Researcher: A lysine at the tip of a hairpin marks this site: it carries the lipoyl group in our target, the lipoyl-binding domain of glycine cleavage system H protein from Thermotoga maritima. The binder is a nanobody, numbered sequentially rather than by an antibody scheme.

Target: VATVGITNHAQEQLGDVVYVDLPEVGREVKKGEVVASIESVKAAADVYAPLSGKIVEVNEKLDTEPELINKDPEGEGWLFKME

Starting nanobody: EVQLVESGGGVVQPGGSLRLSCAASGFTISTYDMYWYRQAAGIERELIASIKKSGKIHYVDSVKGRFTISRDNSENTMYLQMNSLRAEDTGLYYCAKGRPGGEVGDDGVGMTIDVWGQGTLVTVSS

A model of the two together, with the target as the first chain:
């Protein structure tokens, strides 16, 4: 099971995150497919699947606390898990 | 030439309504994520709403329930219907275009906004 998030560098480039569009659990994706998107006060970005596989979990805290991506991008700010 | 032209701004009283238009040329609006931003005096431009090419829509909390984003693919135009306007909604309103697959960075993330309109002014005053 892989946990996918963005790097500290990427969250710095985005600025304050206000919305994350997370994939549905159970979705099958191919490597390089857009899986999630992030919208910030100044920018928007797509998140690409690092591997082909199935989405098994999403970080639902981001629906109410998208700023976790800025505060802890490589920890509590994780986006989704896949296998 | 890719271009976005906003229109529909004006002066309205608090509680009033305006409908903004974002006419696109040089690309098909339905194949890109599209965004509305606004800029009040002395403040950085901020996101207010988005519509993804899939049709999924997001609003920031300050405009939820009052603003409605939509698009008309036959007119190649995005709209922002603004109701129950307040003084704090005063500002310059921009539309913006995403591109369908930015360059993938080292971290698997690609920044998407590549074209901005010139803006249309909305003034809410009594």
């Amino acid at each position: 099971v892989a946990t996918v998030g963005i790097t500290n560098h990427a969250q710095e480039q985005l600025g304050d995150v206000v919305y994350v569009d997370l994939p549905e659990v159970g979705r099958e994706v191919k490597k390089g497919e857009v899986v999630a998107s992030i919208e910030s006060v100044k920018a928007a970005a797509d998140v690409y699947a690092p591997l082909s596989g199935k989405i098994v979990e999403v970080n639902e805290k981001l629906d109410t606390e998208p700023e976790l991506i800025n505060k802890d991008p490589e920890g509590e700010g994780w986006l989704f898990k896949m296998e | 030439e890719v271009q976005l032209v906003e229109s529909g701004g004006g002066v309205v009283q608090p509680g009033g309504s305006l409908r903004l238009s974002c006419a696109a040329s040089g690309f098909t609006i339905s194949t890109y994520d599209m965004y509305w931003y606004r800029q009040a005096a002395g403040i950085e431009r901020e996101l207010i709403a988005s519509i993804k090419k899939s049709g999924k829509i997001h609003y920031v909390d300050s405009v939820k329930g009052r603003f409605t984003i939509s698009r008309d693919n036959s007119e190649n135009t995005m709209y922002l219907q603004m109701n129950s306007l307040r003084a704090e909604d005063t500002g310059l309103y921009y539309c913006a275009k995403g591109r369908p697959g930015g360059e993938v960075g080292d971290d698997g993330v690609g920044m998407t906004i590549d074209v901005w309109g010139q803006g249309t002014l909305v003034t809410v005053s009594s």

How do they meet?

Modeller: Every structure and outcome here comes from computation, with no experiment behind it. The binder's CDR3 pairs with the target strand from Ala44 to Tyr48. CDR2 faces target Tyr19, Asp21 and Glu39, and the framework meets the loop bearing that lysine, Lys42. Each design modifies the template, meaning the best design so far.

Researcher: What happens with Tyr35Pro in CDR1 and Gly108Tyr in CDR3?

Modeller: Predicted affinity decreases, so the template stays. Binder Tyr35 originally rests against target Glu39 and Ala44, while Gly108 shares a backbone hydrogen bond with target Tyr48. The variant cannot be placed reliably. Proline may disturb the binder's strand, but neither change is isolated.

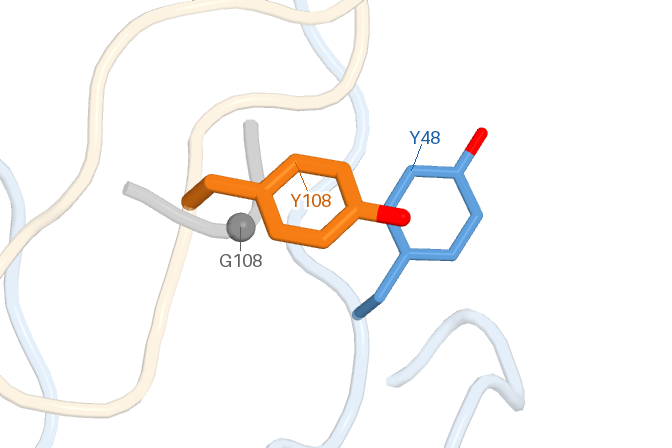
Gly108Tyr beside target Tyr48, with the old residue gray, the new one orange and the target blue. In every panel, a dashed line is a polar contact in that particular model; the text follows the consensus of the predictions, so the two can differ.

Researcher: And Lys52Arg and His58Phe in CDR2, with Val109Trp in CDR3?

Modeller: Together they are predicted to destabilize the complex, and are dropped. In the template, Lys52 bonds to target Ser37 and Glu39, His58 meets target Tyr19 and Glu39, and Val109 touches target Ile6. No dependable arrangement emerges to show which change is responsible.

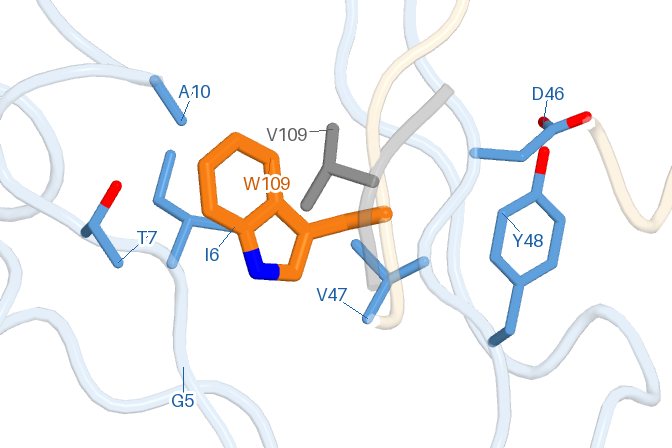
Val109Trp among target Ile6, Ala10 and Val47.

Researcher: What about Ser54Asp in CDR2, with Val109Ile and Gly110Ala?

Modeller: Predicted affinity decreases again, and the template stands. Binder Ser54 has no lasting contact, whereas Gly110 pairs with the backbone of target Asp46. Extra negative charge might suit this acidic surface poorly, but the new geometry is too uncertain to tell.

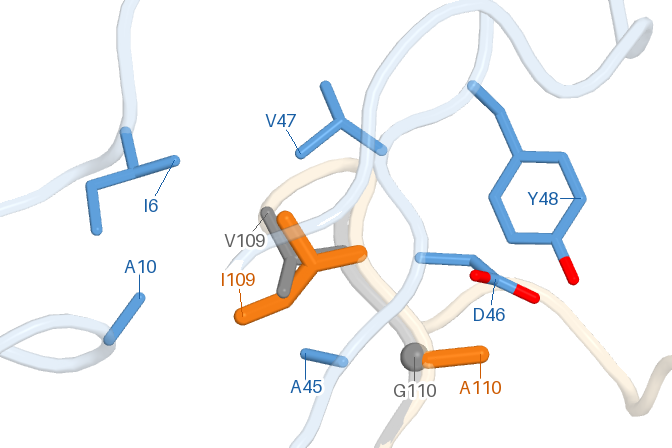
Val109Ile and Gly110Ala near target Ile6, Ala10 and Asp46.

Researcher: Suppose the changes are just His58Phe and Val109Trp?

Modeller: Predicted affinity increases greatly, and this becomes the template. Binder Phe58 gives up histidine's hydrogen bond to target Glu39 but lies against Val18 as well as Tyr19. Binder Trp109 reaches target Ala10 and Val47 instead of Ile6. Better coverage of nonpolar surface plausibly explains the pair's gain. Only Lys52Arg separates this from the earlier triple change, which implicates the arginine there.

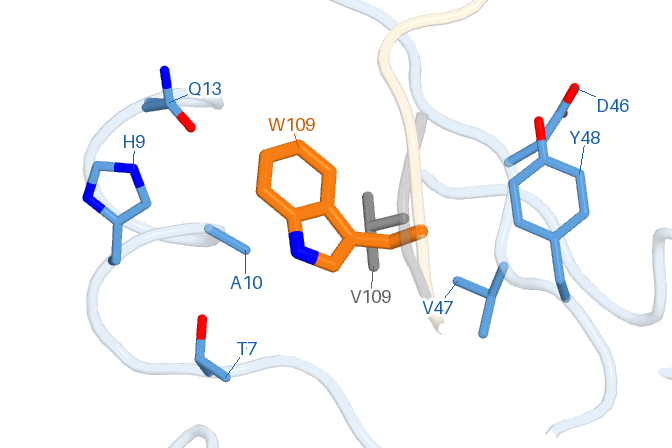
Val109Trp with target Ala10, Gln13 and Val47.

Researcher: How does Pro100Gly in CDR3 fare?

Modeller: It is predicted to stabilize the complex and is carried forward. The proline has no persistent contact, and the glycine only grazes target Val34 and Asp46. Contacts explain little here; a freer backbone may help the loop settle.

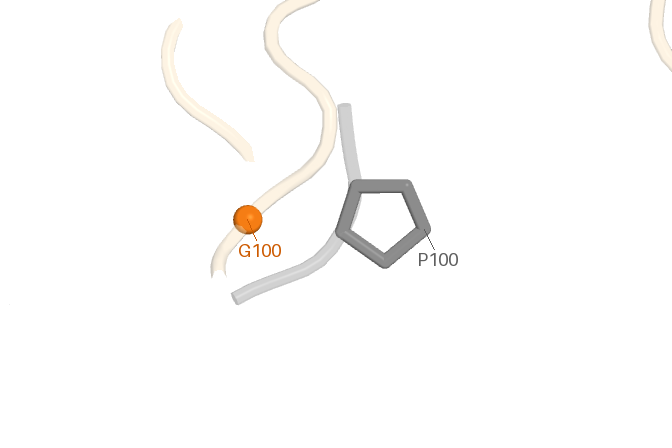
Pro100Gly, with no target residue near enough to draw.

Researcher: What does Lys52Arg do alone?

Modeller: Predicted affinity decreases, so lysine stays. Arginine keeps the contact with target Asp21 and the salt bridge to Glu39, but loses the hydrogen bond to Ser37. The charge is unchanged, so its broader tip may simply fit less well.

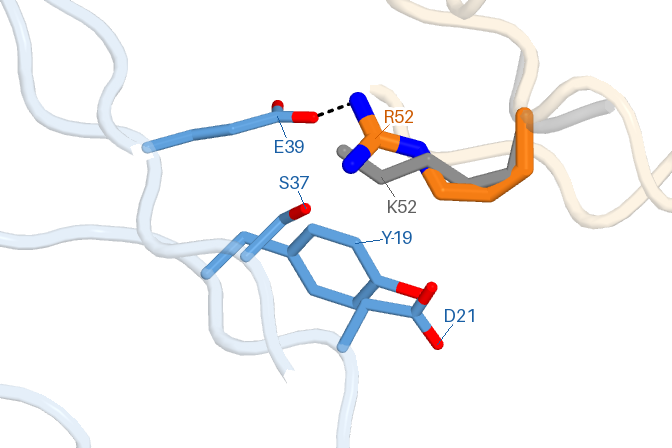
Lys52Arg facing target Asp21, Ser37 and Glu39.

Researcher: And Gly110Met?

Modeller: Predicted affinity is about the same, and the template keeps glycine. The backbone bond to target Asp46 survives, and methionine adds contact with target Tyr48, while binder Met111 loses target Ala43. There seems to be room for a side chain, without net benefit.

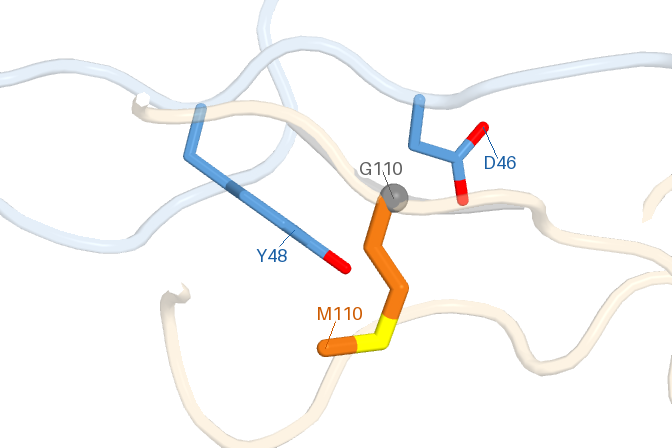
Gly110Met beside target Asp46 and Tyr48.

Researcher: What if Lys52Arg comes with Met111Phe in CDR3?

Modeller: That design is predicted to destabilize the complex and is set aside. Phenylalanine covers target Gln13, Leu14 and Ala43, as methionine does. Target Lys42 trades contact with binder Tyr37 for a salt bridge to binder Glu44. Arginine retains the bond to target Ser37 here, so losing that bond is unlikely to be the whole explanation for its poor showing.

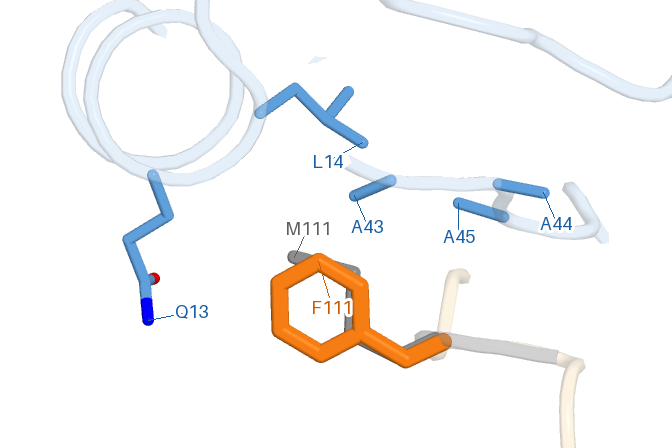
Met111Phe against target Gln13, Leu14 and Ala43.

Researcher: Now take Lys52Arg and Met111Phe with Gly105Pro, also in CDR3.

Modeller: Predicted affinity is roughly level with the template, which stays. Binder Pro105 leans on target Tyr48, where glycine makes no steady contact. Since the same design without proline fares worse, this ring-to-ring contact, or a stiffer loop, may offset the loss.

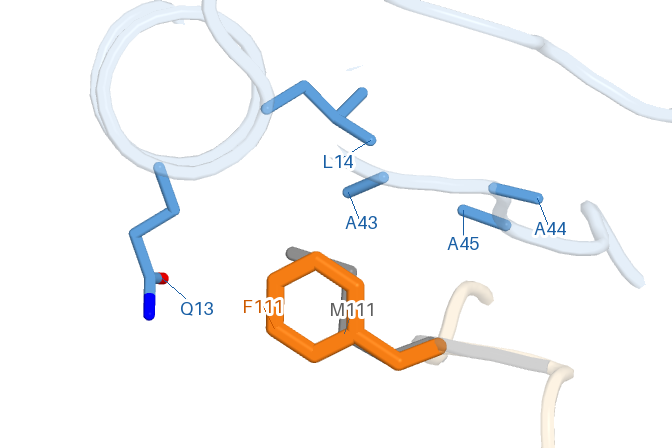
Met111Phe near target Gln13, Leu14 and Ala45.

Researcher: And Arg99Ser in CDR3, alongside Gly105Pro and Met111Phe?

Modeller: Predicted affinity increases, and all three enter the template, with Lys52 retained. Binder Pro105 again meets target Tyr48, Phe111 covers target Gln13, Leu14 and Ala43, and Trp109 gains target Ala45. Either residue at binder position 99 only brushes target Asp46, so serine's contribution is unclear.

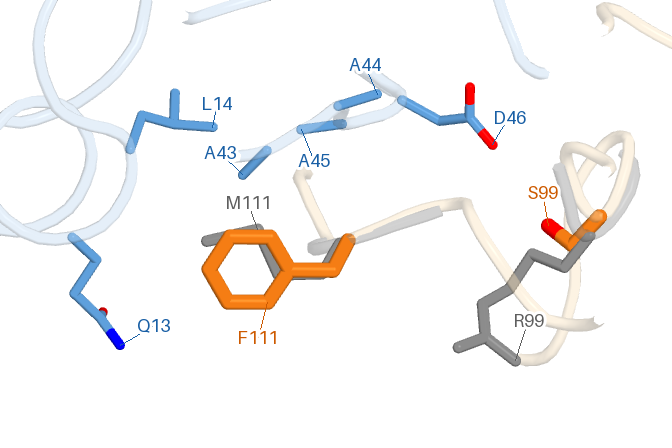
Met111Phe and Arg99Ser with target Gln13, Leu14, Ala43 and Asp46.

Researcher: What follows from Trp109Ile?

Modeller: Predicted affinity decreases sharply, so tryptophan remains. It spans from Ala10 and Gln13 on the target's helix to Ala45 on the strand. Isoleucine touches target Ile6, Ala45 and Val47 but loses the helix. Being hydrophobic is apparently insufficient without the broad ring's reach.

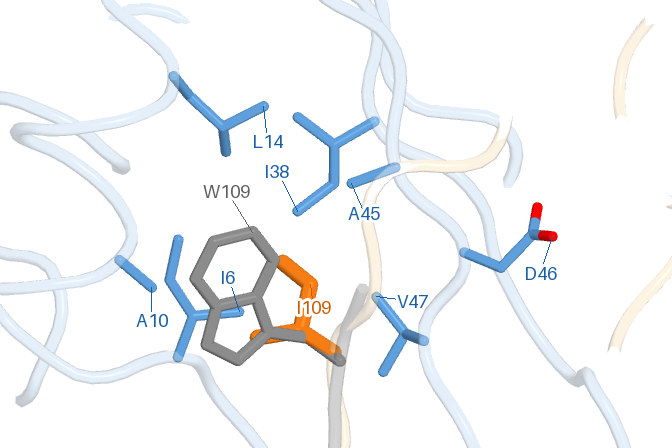
Trp109Ile among target Ile6, Ala10, Ala45 and Val47.

Researcher: What about the reversions Phe58His and Gly100Pro?

Modeller: They are predicted to destabilize the complex severely, and neither is kept. Binder His58 regains its hydrogen bond to target Glu39 and still touches Val18 and Tyr19, while Pro100 loses glycine's faint contacts. The contacts hardly explain so large a drop. Loop strain and the cost of burying a polar ring may both contribute.

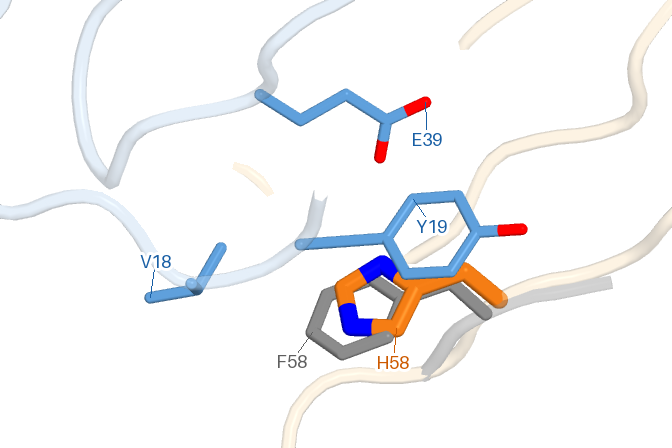
Phe58His beside target Val18, Tyr19 and Glu39.

Researcher: How do Tyr35Arg, Gly108Asp and Trp109His fare together?

Modeller: Predicted affinity decreases steeply, and the template is unchanged. The design replaces the tyrosine resting on target Glu39 and Ala44, the glycine paired with target Tyr48, and the tryptophan bridging the target's helix and strand. It has no trustworthy placement, so its new contacts are unknown. Charged or polar side chains may suit these packing positions poorly, but no single change can be blamed.

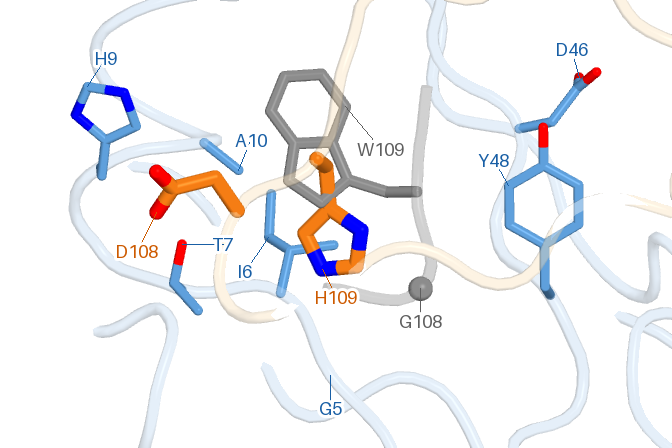
Trp109His and Gly108Asp near target Ile6, Ala10, Asp46 and Tyr48.

Researcher: And Phe58His with Phe111Met?

Modeller: Predicted affinity decreases, leaving the template as it is. Histidine bonds to target Glu39 but loses Val18, methionine misses target Ala43, and binder Trp109 loses target Ala45. The phenylalanines probably fill these patches better, though their shares cannot be separated.

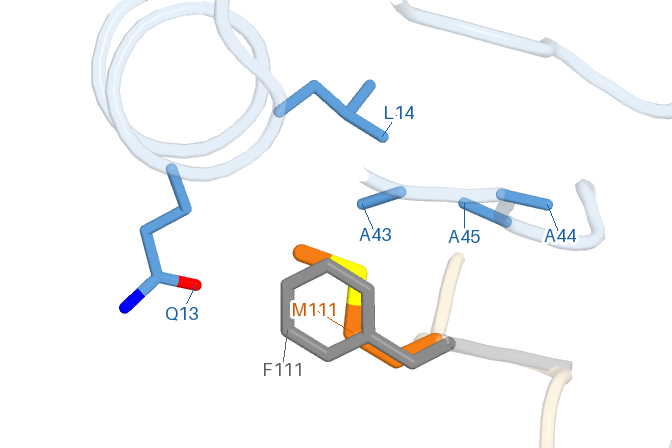
Phe111Met with target Gln13, Leu14 and Ala43.

Researcher: What about Glu103Leu and Gly108Tyr, both in CDR3?

Modeller: Predicted affinity holds about steady, and neither is adopted. Leucine, like glutamate, only skims target Tyr48. Binder Tyr108 preserves the backbone bond to target Tyr48 and adds packing against it and target Pro50, without an overall gain. That tyrosine is tolerated here suggests Tyr35Pro is the more disruptive change in the first design, although the templates differ.

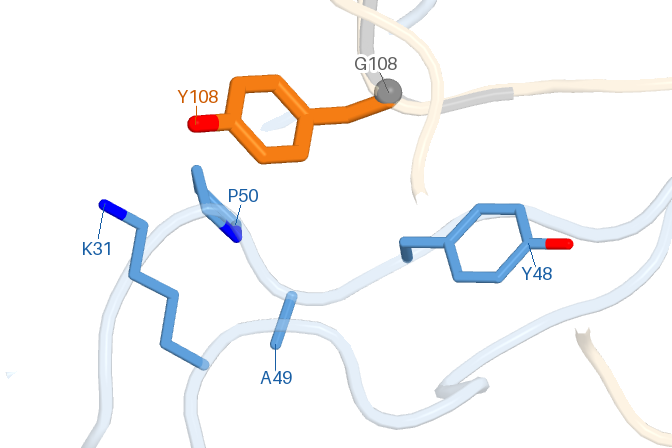
Gly108Tyr beside target Tyr48 and Pro50.

Researcher: And Lys56Val in CDR2, with Glu103Leu and Thr112His in CDR3?

Modeller: This combination is predicted to destabilize the complex greatly and is dropped. In the template, Lys56 forms a salt bridge with target Asp21. Binder Thr112 nestles against target Ala44, Ala45 and Asp46, with a backbone bond to Ala44 and a hydrogen bond to Asp46. The variant's arrangement is uncertain, but valine cannot make the salt bridge, and histidine may crowd the strand. Since Glu103Leu appears tolerated in the previous design, those two are the likelier causes.

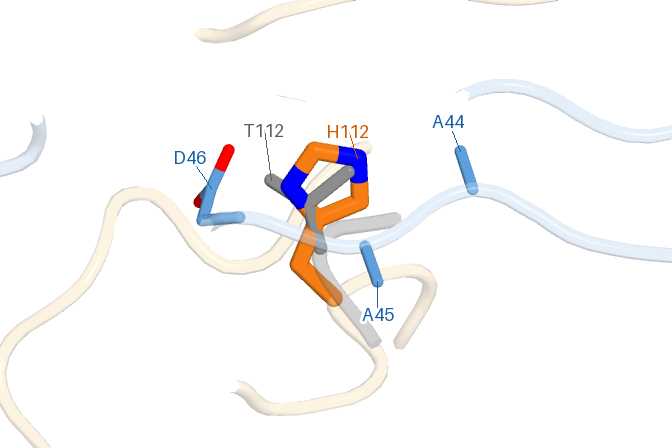
Thr112His against target Ala44, Ala45 and Asp46.

Researcher: Which design is best overall?

Modeller: The template carrying His58Phe, Arg99Ser, Pro100Gly, Gly105Pro, Val109Trp and Met111Phe. Its predicted affinity is far higher than the starting nanobody's, and its interface is modelled with confidence.

Final nanobody: EVQLVESGGGVVQPGGSLRLSCAASGFTISTYDMYWYRQAAGIERELIASIKKSGKIFYVDSVKGRFTISRDNSENTMYLQMNSLRAEDTGLYYCAKGSGGGEVPDDGWGFTIDVWGQGTLVTVSS

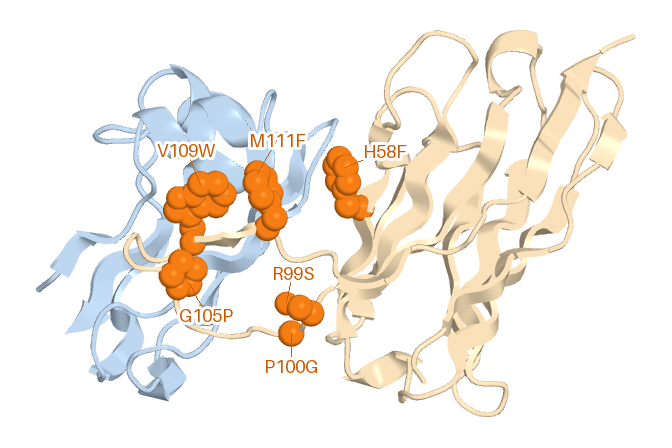
The whole final complex, with the target pale blue, the binder pale orange and the side chains that differ from the start as orange spheres.

Researcher: What does this target want from a binder?

Modeller: The predictions favor a CDR3 that pairs its backbone with the target strand through binder positions 108, 110 and 112, with large aromatic side chains reaching the target's helix. Binder Trp109 has the clearest support, while Phe111, and Pro105 against target Tyr48, are favored in combination. Glycine is preferred to proline at binder position 100. In CDR2, the favored pattern is a nonpolar ring, Phe58, over target Val18 and Tyr19, with binder Lys52 and Lys56 meeting the charges of target Glu39 and Asp21.

The predictions argue against a smaller side chain at binder position 109, arginine at 52 and histidine at 58. Binder Tyr35, Lys56 and Thr112 seem worth preserving, though that evidence comes only from combined changes. Extra bulk at binder positions 108 and 110 can add contacts, but brings no predicted gain.